The target is an M67 family metallopeptidase from a Candidatus Bathyarchaeota archaeon.

Target sequence: MYESWDTDFIVKMSLDQVNLLIEEARRKFPIEICGGLFGIINGKEVLVKKISFLRNVLASRELFEVDPEEFLAEFIKSEREGLQHIGFFHSHPGTTEPSKIDLKFMELWPGTIWLIISSLNRNIAAYRIVNGKLRLVYIRILHV

Starting binder sequence: MSEETKRRLLRKLERAEKKAERLEEEAEREIEEGEDVEENRKIMTAAKRQKSSVERMIELAEQQ

Backbone model:
């Protein structure tokens, strides 16, 4: 996998949000968690305001699929709260690197942020597809 | 949901649907050519599921 940083793009998250994702991924292990990210998009900076855990209809260690009814309901609810859909997240047992299948799915949603959480390694990484290329996205932790 | 937001959402969903369809077709072609058959079966199955999921999202969004 060719990795390059999207140095102009920043995802802002609180430490509590990052810990929430990691703790839930560990709690549900070996089942992958997934869901939506909602917040404020201002150019190349995104602020995550809401993390919505959604049902993984596949109940699998290797694959995930977000429940479409739950996603749309959360999208509509978030829009009413003034929040935009930023992207998605899901967990892996070990690595935060996207699988080949993950890469194909990221291409379906160009420009969205994808967070991958490692249940066992307790870490998180952010990605997006830019012009057909995978880019690592910097996560800035906010201390407020 | 505002009509502007609904239109924007539907455009994203319809694009995702078309891309999922292309991904499924690409995986089918790779399988027929004998390229990475097991991996492409997984991709094809996942693309079919994603297409169906997005189609359901479109149906739900249109009802809003």
């Amino acid at each position: 996998m060719y990795e390059s940083w999207d140095t102009d793009f920043i995802v802002k998250m609180s430490l509590d949000q990052v810990n929430l994702l990691i703790e839930e991924a560990r709690r549900k292990f070996p089942i992958e968690i997934c869901g939506g990210l909602f917040g404020i998009i201002n150019g190349k900076e995104v602020l995550v305001k809401k993390i919505s855990f959604l049902r993984n209809v596949l109940a699998s260690r290797e694959l995930f699929e977000v429940d479409p009814e739950e996603f749309l309901a959360e999208f509509i609810k978030s829009e009413r709260e003034g929040l935009q859909h930023i992207g998605f997240f899901h967990s892996h047992p070990g690595t935060t690197e996207p699988s080949k299948i993950d890469l194909k799915f990221m291409e379906l949603w160009p420009g969205t942020i994808w967070l991958i959480i490692s249940s066992l390694n307790r870490n998180i990484a952010a990605y997006r597809i830019v012009n057909g290329k995978l880019r690592l996205v910097y996560i800035r932790i906010l201390h407020v | 949901m505002s009509e502007e937001t609904k239109r924007r959402l539907l455009r994203k969903l319809e694009r995702a649907e078309k891309k999922a369809e292309r991904l499924e077709e690409e995986a089918e072609r790779e399988i027929e050519e004998g390229e990475d058959v097991e991996e492409n079966r997984k991709i094809m199955t996942a693309a079919k599921r994603q297409k169906s999921s997005v189609e359901r999202m479109i149906e739900l969004a249109e009802q809003q």

Every structure and binding effect described here is a computational prediction, not a measurement.

Mutant L9W+L13Y+S53L: predicted to be a far worse binder than the start. In the starting binder, L9 and L13 of helix 1 rest on target F75 and W109, while S53 of helix 2 grazes target E65, V66 and P68. The mutant has no reliable pose. All three side chains grow, so crowding is plausible, but there are no contacts to check this against.

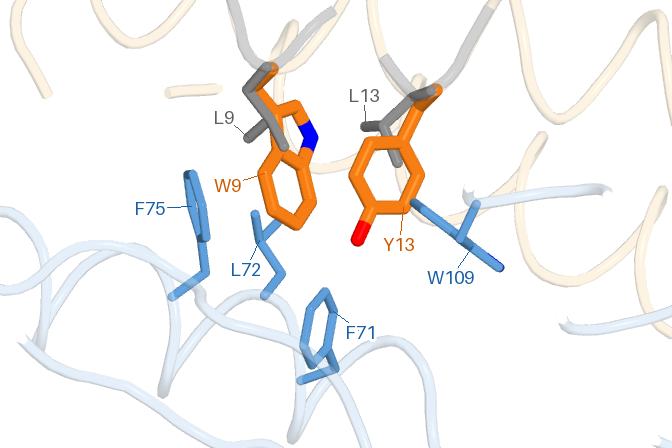
L9W and L13Y near target F71, L72, F75 and W109, with old side chains gray, new ones orange and target residues blue. Dashes in these pictures mark polar contacts in a single prediction; a bond that most other predictions lack is treated as absent in the text.

The A16V mutant gains predicted affinity. Alanine at this helix 1 position touches target W109, and valine reaches target L108 as well, as does binder L23. The extra methyl groups probably fill spare room against a hydrophobic patch. A16V becomes the current lead.

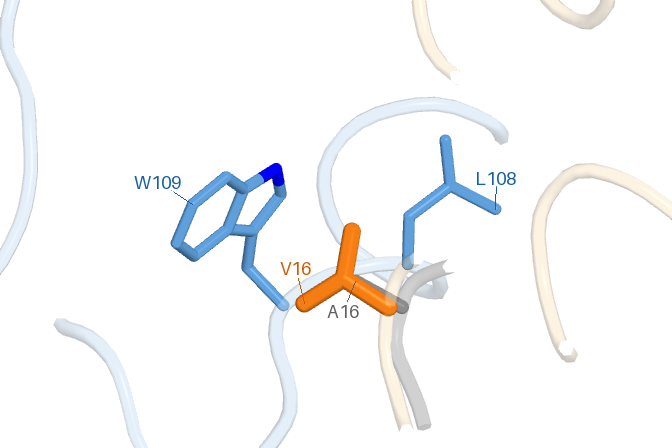
A16V beside target L108 and W109.

With K12Q+K42I+Q50H, predicted binding goes up. Position 12 in helix 1 stays on target W109, and position 42 in helix 2 stays on target I101, now with a fully nonpolar side chain. In helix 2, H50 keeps the glutamine's contacts with target F105 and L108 and adds hydrogen bonds to target E65 and W109. A ring that both donates and accepts hydrogen bonds seems suited to this mixed surface, though this mutant cannot apportion credit. Binder S53 also gains a hydrogen bond to target E65, and binder E39 a salt bridge to target K100. All three changes join the current lead.

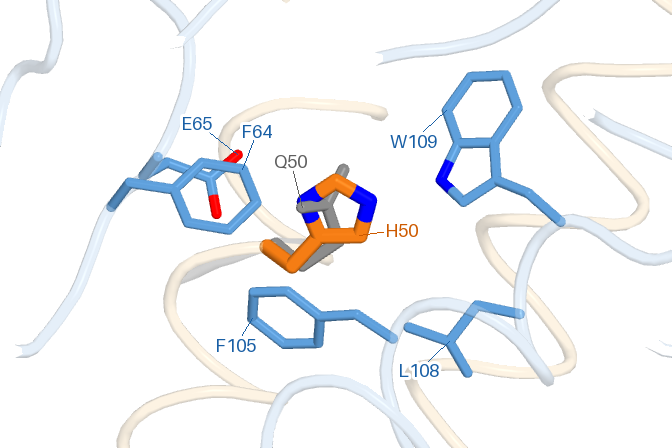
Q50H among target F64, E65, F105, L108 and W109.

The L9A+R49K mutant shows sharply reduced binding in the prediction. A9 still touches target F75, but offers the ring much less surface than leucine. In helix 2, K49 keeps the arginine's contact with target L58 and loses target E65, while binder V16 slips off target L108. Thinner hydrophobic packing may be the cost. Neither change is kept.

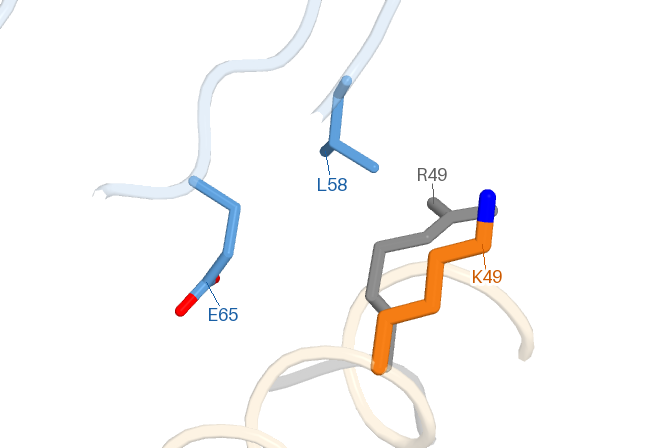
R49K near target L58 and E65.

If the binder takes A20L+S53V+M57T, its complex is expected to form far less readily. In helix 1, L20 reaches target F105 and L108, where alanine only brushes the latter. V53 cannot make the serine's hydrogen bond to target E65, and binder H50 loses its bond to that residue too. In helix 2, T57 hardly reaches target P68 and F71, which the longer methionine covers. The added bulk, lost bonds and shortened side chain could each contribute, and all three changes are dropped.

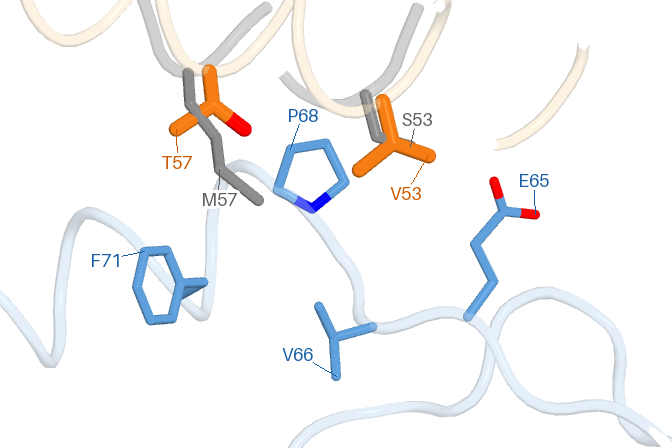
S53V and M57T near target E65, V66, P68 and F71.

Mutant R56Q: a worse binder by prediction. R56 in helix 2 lies against target P68 and forms a salt bridge with target E69. Glutamine retains only the proline contact, and binder H50 leaves target F105. The lost charge pair is the likely cause, so the current lead keeps arginine.

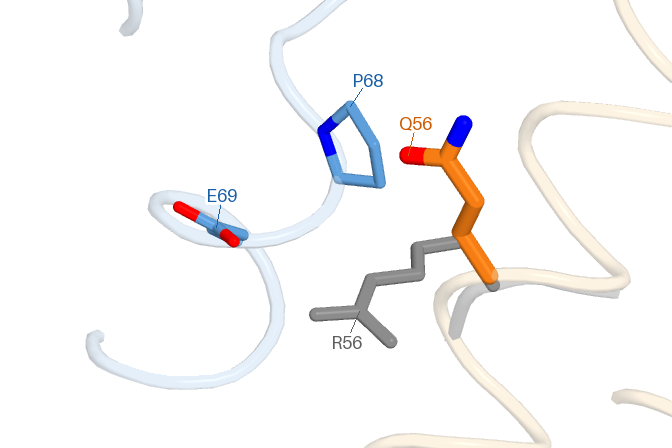
R56Q beside target P68 and E69.

The H50Q mutant loses computed affinity. Restoring glutamine removes the hydrogen bonds to target E65 and W109 and the contact with target F105, leaving only target L108. A salt bridge from binder R49 to target E65 returns but does not make up the difference. This single reversal shows that the histidine contributes in its own right, and it stays.

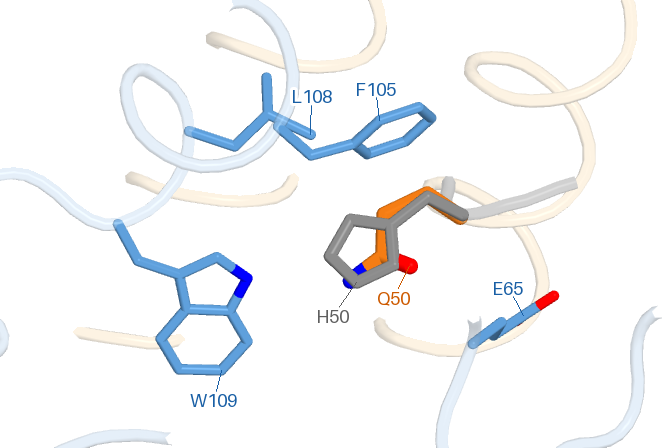
H50Q among target E65, F105, L108 and W109.

Under S2K+K19L+R49Q, predicted binding stays about where it is. Position 2, in the binder's opening loop, has no lasting target contact either way. In helix 1, L19 holds target L108 but gives up the lysine's contact with target P110. Q49 holds target L58 and gives up target E65. Unless effects cancel, those contacts matter little, which points to L9A as the likelier problem in L9A+R49K. The current lead is unchanged.

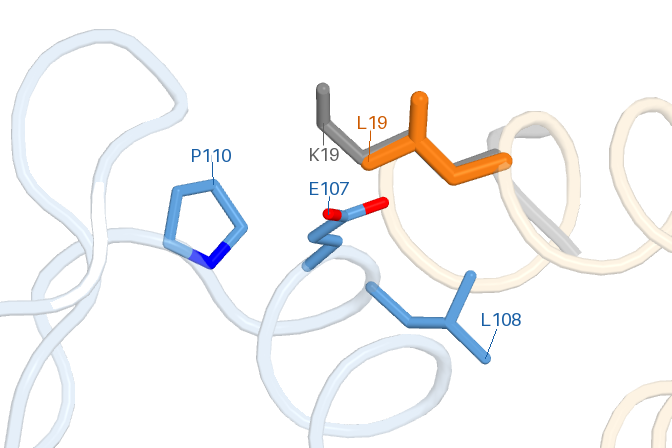
K19L near target E107, L108 and P110.

The I43F+A61H mutant shows much weaker modelled binding. Both changes enlarge helix 2 residues. F43 spreads over target I101, K104 and F105, where isoleucine touches only K104, and position 61 moves from target L72 to I76. The whole binder shifts, and its E39 loses the salt bridge to target K100. The rings may be too large for the original fit, and neither is kept.

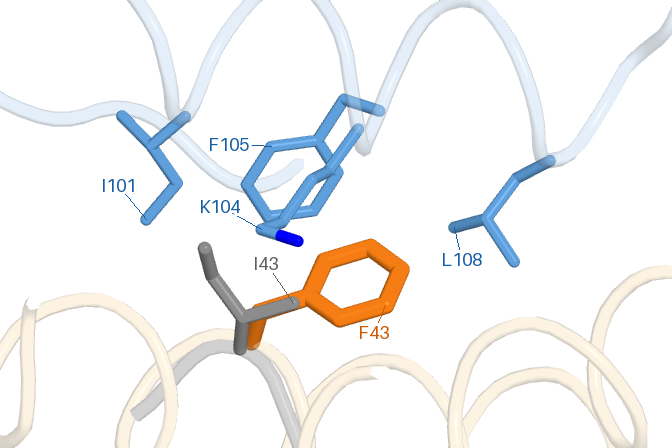
I43F near target I101, K104, F105 and L108, with the old binder laid onto the new pose.

Given K19F+A20L+I42L, the complex is predicted to form much less readily. F19 touches target L108 but no longer P110, and L42 stays on target I101. L20 again reaches target F105 and L108, and this time binder H50 loses its hydrogen bonds to both target E65 and W109. Both A20L mutants disturb H50, suggesting that leucine intrudes on its site, although the change is never made alone. The mutant is set aside.

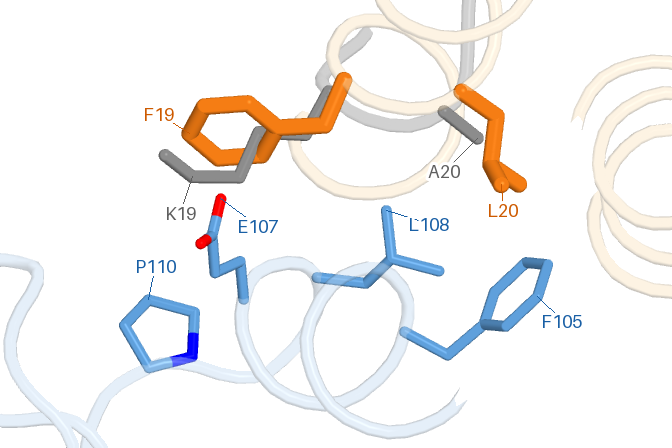
K19F and A20L near target F105, E107, L108 and P110.

Mutant L13S+L23F+A61R: a far poorer binder in the model. S13 loses the leucine's faint contact with target W109. In helix 1, F23 adds target E107 to the leucine's partners, K104 and L108. R61 leaves target L72 for I76 and comes close to target R80, a like charge. The pose shifts, as it does in the other mutant with a large residue at 61, and binder H50 loses its bond to target E65. Bulk and repulsion are plausible causes, and nothing carries forward.

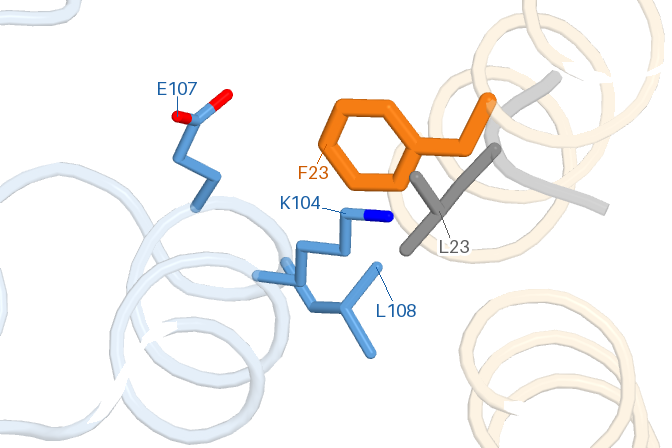
L23F beside target K104, E107 and L108.

The L60I mutant roughly keeps its predicted affinity. Near the end of helix 2, isoleucine lies against target E69 and L72 just as leucine does. Binder M57 picks up target L72 as binder A61 lets go of it. Either branching pattern apparently serves, and the current lead retains L60.

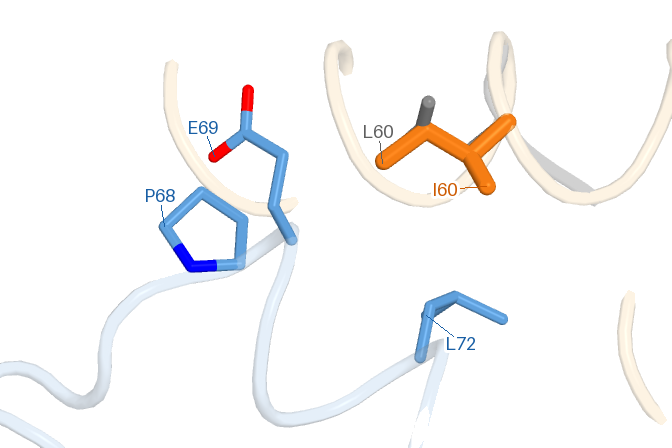
L60I near target P68, E69 and L72.

With K19R+A46G, computed binding rises. R19 keeps the lysine's contacts with target L108 and P110 and adds a hydrogen bond to the L108 backbone. That residue ends a target helix, where a free carbonyl can welcome a guanidinium group. In helix 2, G46 only skims target L63 and F105, whereas alanine sits against F105. The new bond is the more visible explanation, but the changes are not separated. Both enter the current lead.

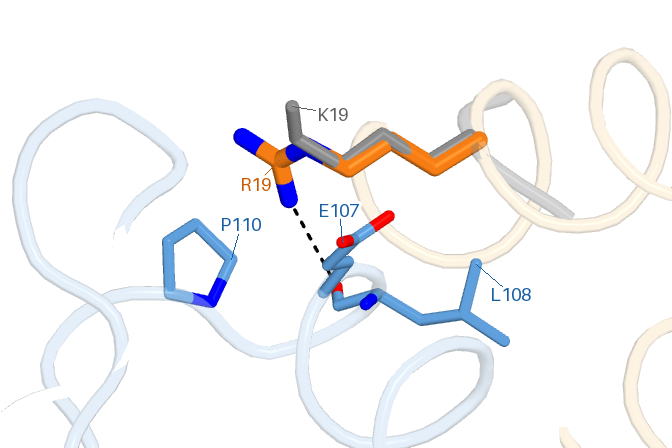
K19R beside target E107, L108 and P110.

The R49Q+S53T+Q64N mutant shows essentially unchanged predicted binding. Q49 keeps target L58 and also touches target E65. T53 stays against target E65 and P68 without the serine's hydrogen bond, so that bond may be dispensable. At the binder's tail, N64 meets target I76 as glutamine does. The current lead stands.

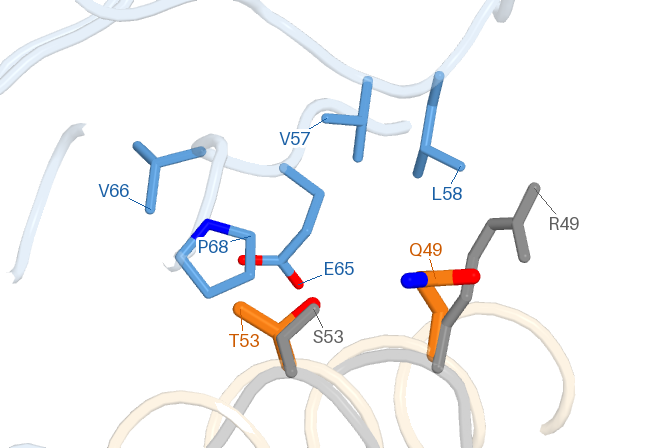
S53T and R49Q near target V57, L58, E65, V66 and P68.

If the binder takes S53T alone, its complex is expected to form about as readily. Here threonine preserves both the hydrogen bond to target E65 and the contact with target P68. The added methyl seems to fit without offering an advantage, so serine remains.

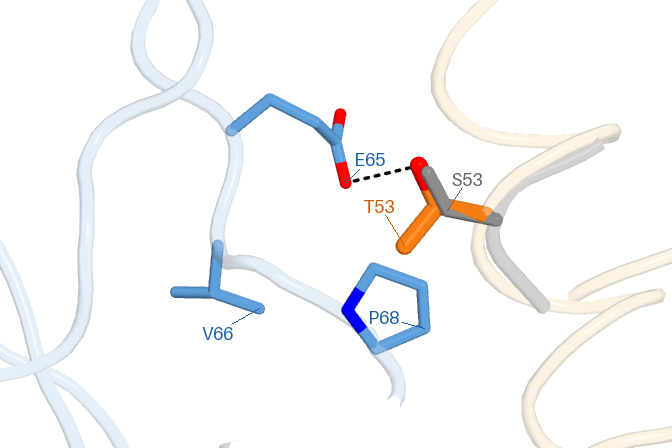
S53T beside target E65, V66 and P68.

Mutant V16A+R19L+I42K: predicted to be a worse binder. A16 loses target L108 and keeps W109, while L19 still touches target L108 and P110 but cannot bond to the backbone. K42 stays on target I101, trading the isoleucine's contact with target L63 for a salt bridge to target E62. The loss agrees with the earlier benefit of valine at 16, though the other changes may share in it. None is adopted.

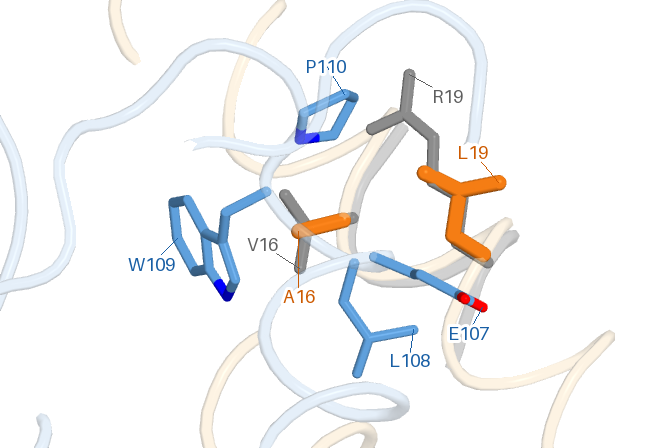
R19L and V16A near target E107, L108, W109 and P110.

The L9E+Q12I+S53A mutant loses affinity in the prediction. E9 sets a carboxylate against the nonpolar ring of target F75 in place of leucine, and I12 makes weaker contact with target W109 than glutamine. A53 keeps target P68 but loses E65, while binder H50 sits less closely against target E65 and W109. Any of these could cost binding, and the current lead is retained.

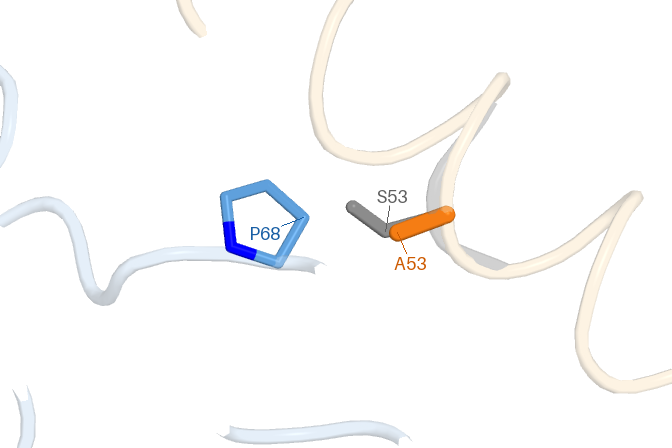
S53A beside target P68, with the old binder laid onto the new pose.

The best design is the lead established by K19R+A46G. It carries K12Q+A16V+K19R+K42I+A46G+Q50H, has a confidently modelled interface, and is predicted to bind far better than the start.

Final binder sequence: MSEETKRRLLRQLERVEKRAERLEEEAEREIEEGEDVEENRIIMTGAKRHKSSVERMIELAEQQ

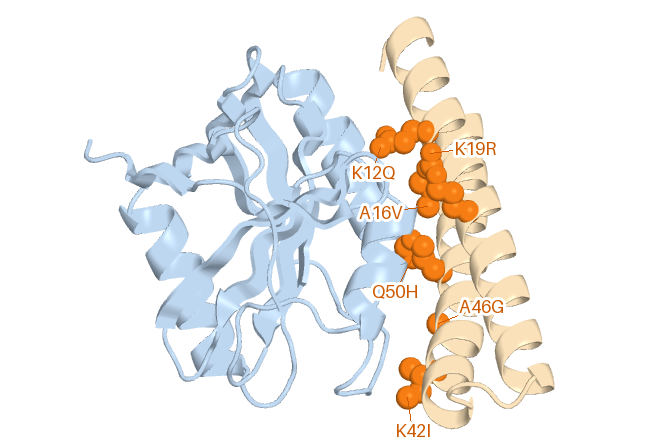
The final complex, with the target pale blue, the binder pale orange and side chains that differ from the start as orange spheres.

The predictions favor a binder that covers the target's L108 and W109 patch with modestly sized side chains and anchors itself with polar contacts. The clearest evidence, from single changes, supports binder V16 against that patch, H50 bonding to target E65 and W109, and R56 pairing with target E69. Combined changes lend weaker support to R19 at the target L108 backbone, L9 on target F75, I42 on target L63 and I101, and M57 on target P68 and F71.

Position 53 accepts serine or threonine, position 60 accepts leucine or isoleucine, and positions 2, 49 and 64 appear tolerant. The predictions disfavor glutamine at 50 or 56 and, less certainly, replacing L9 or enlarging A20 or A61. Bulky additions often gain contacts of their own while the pose or the H50 hydrogen bonds give way.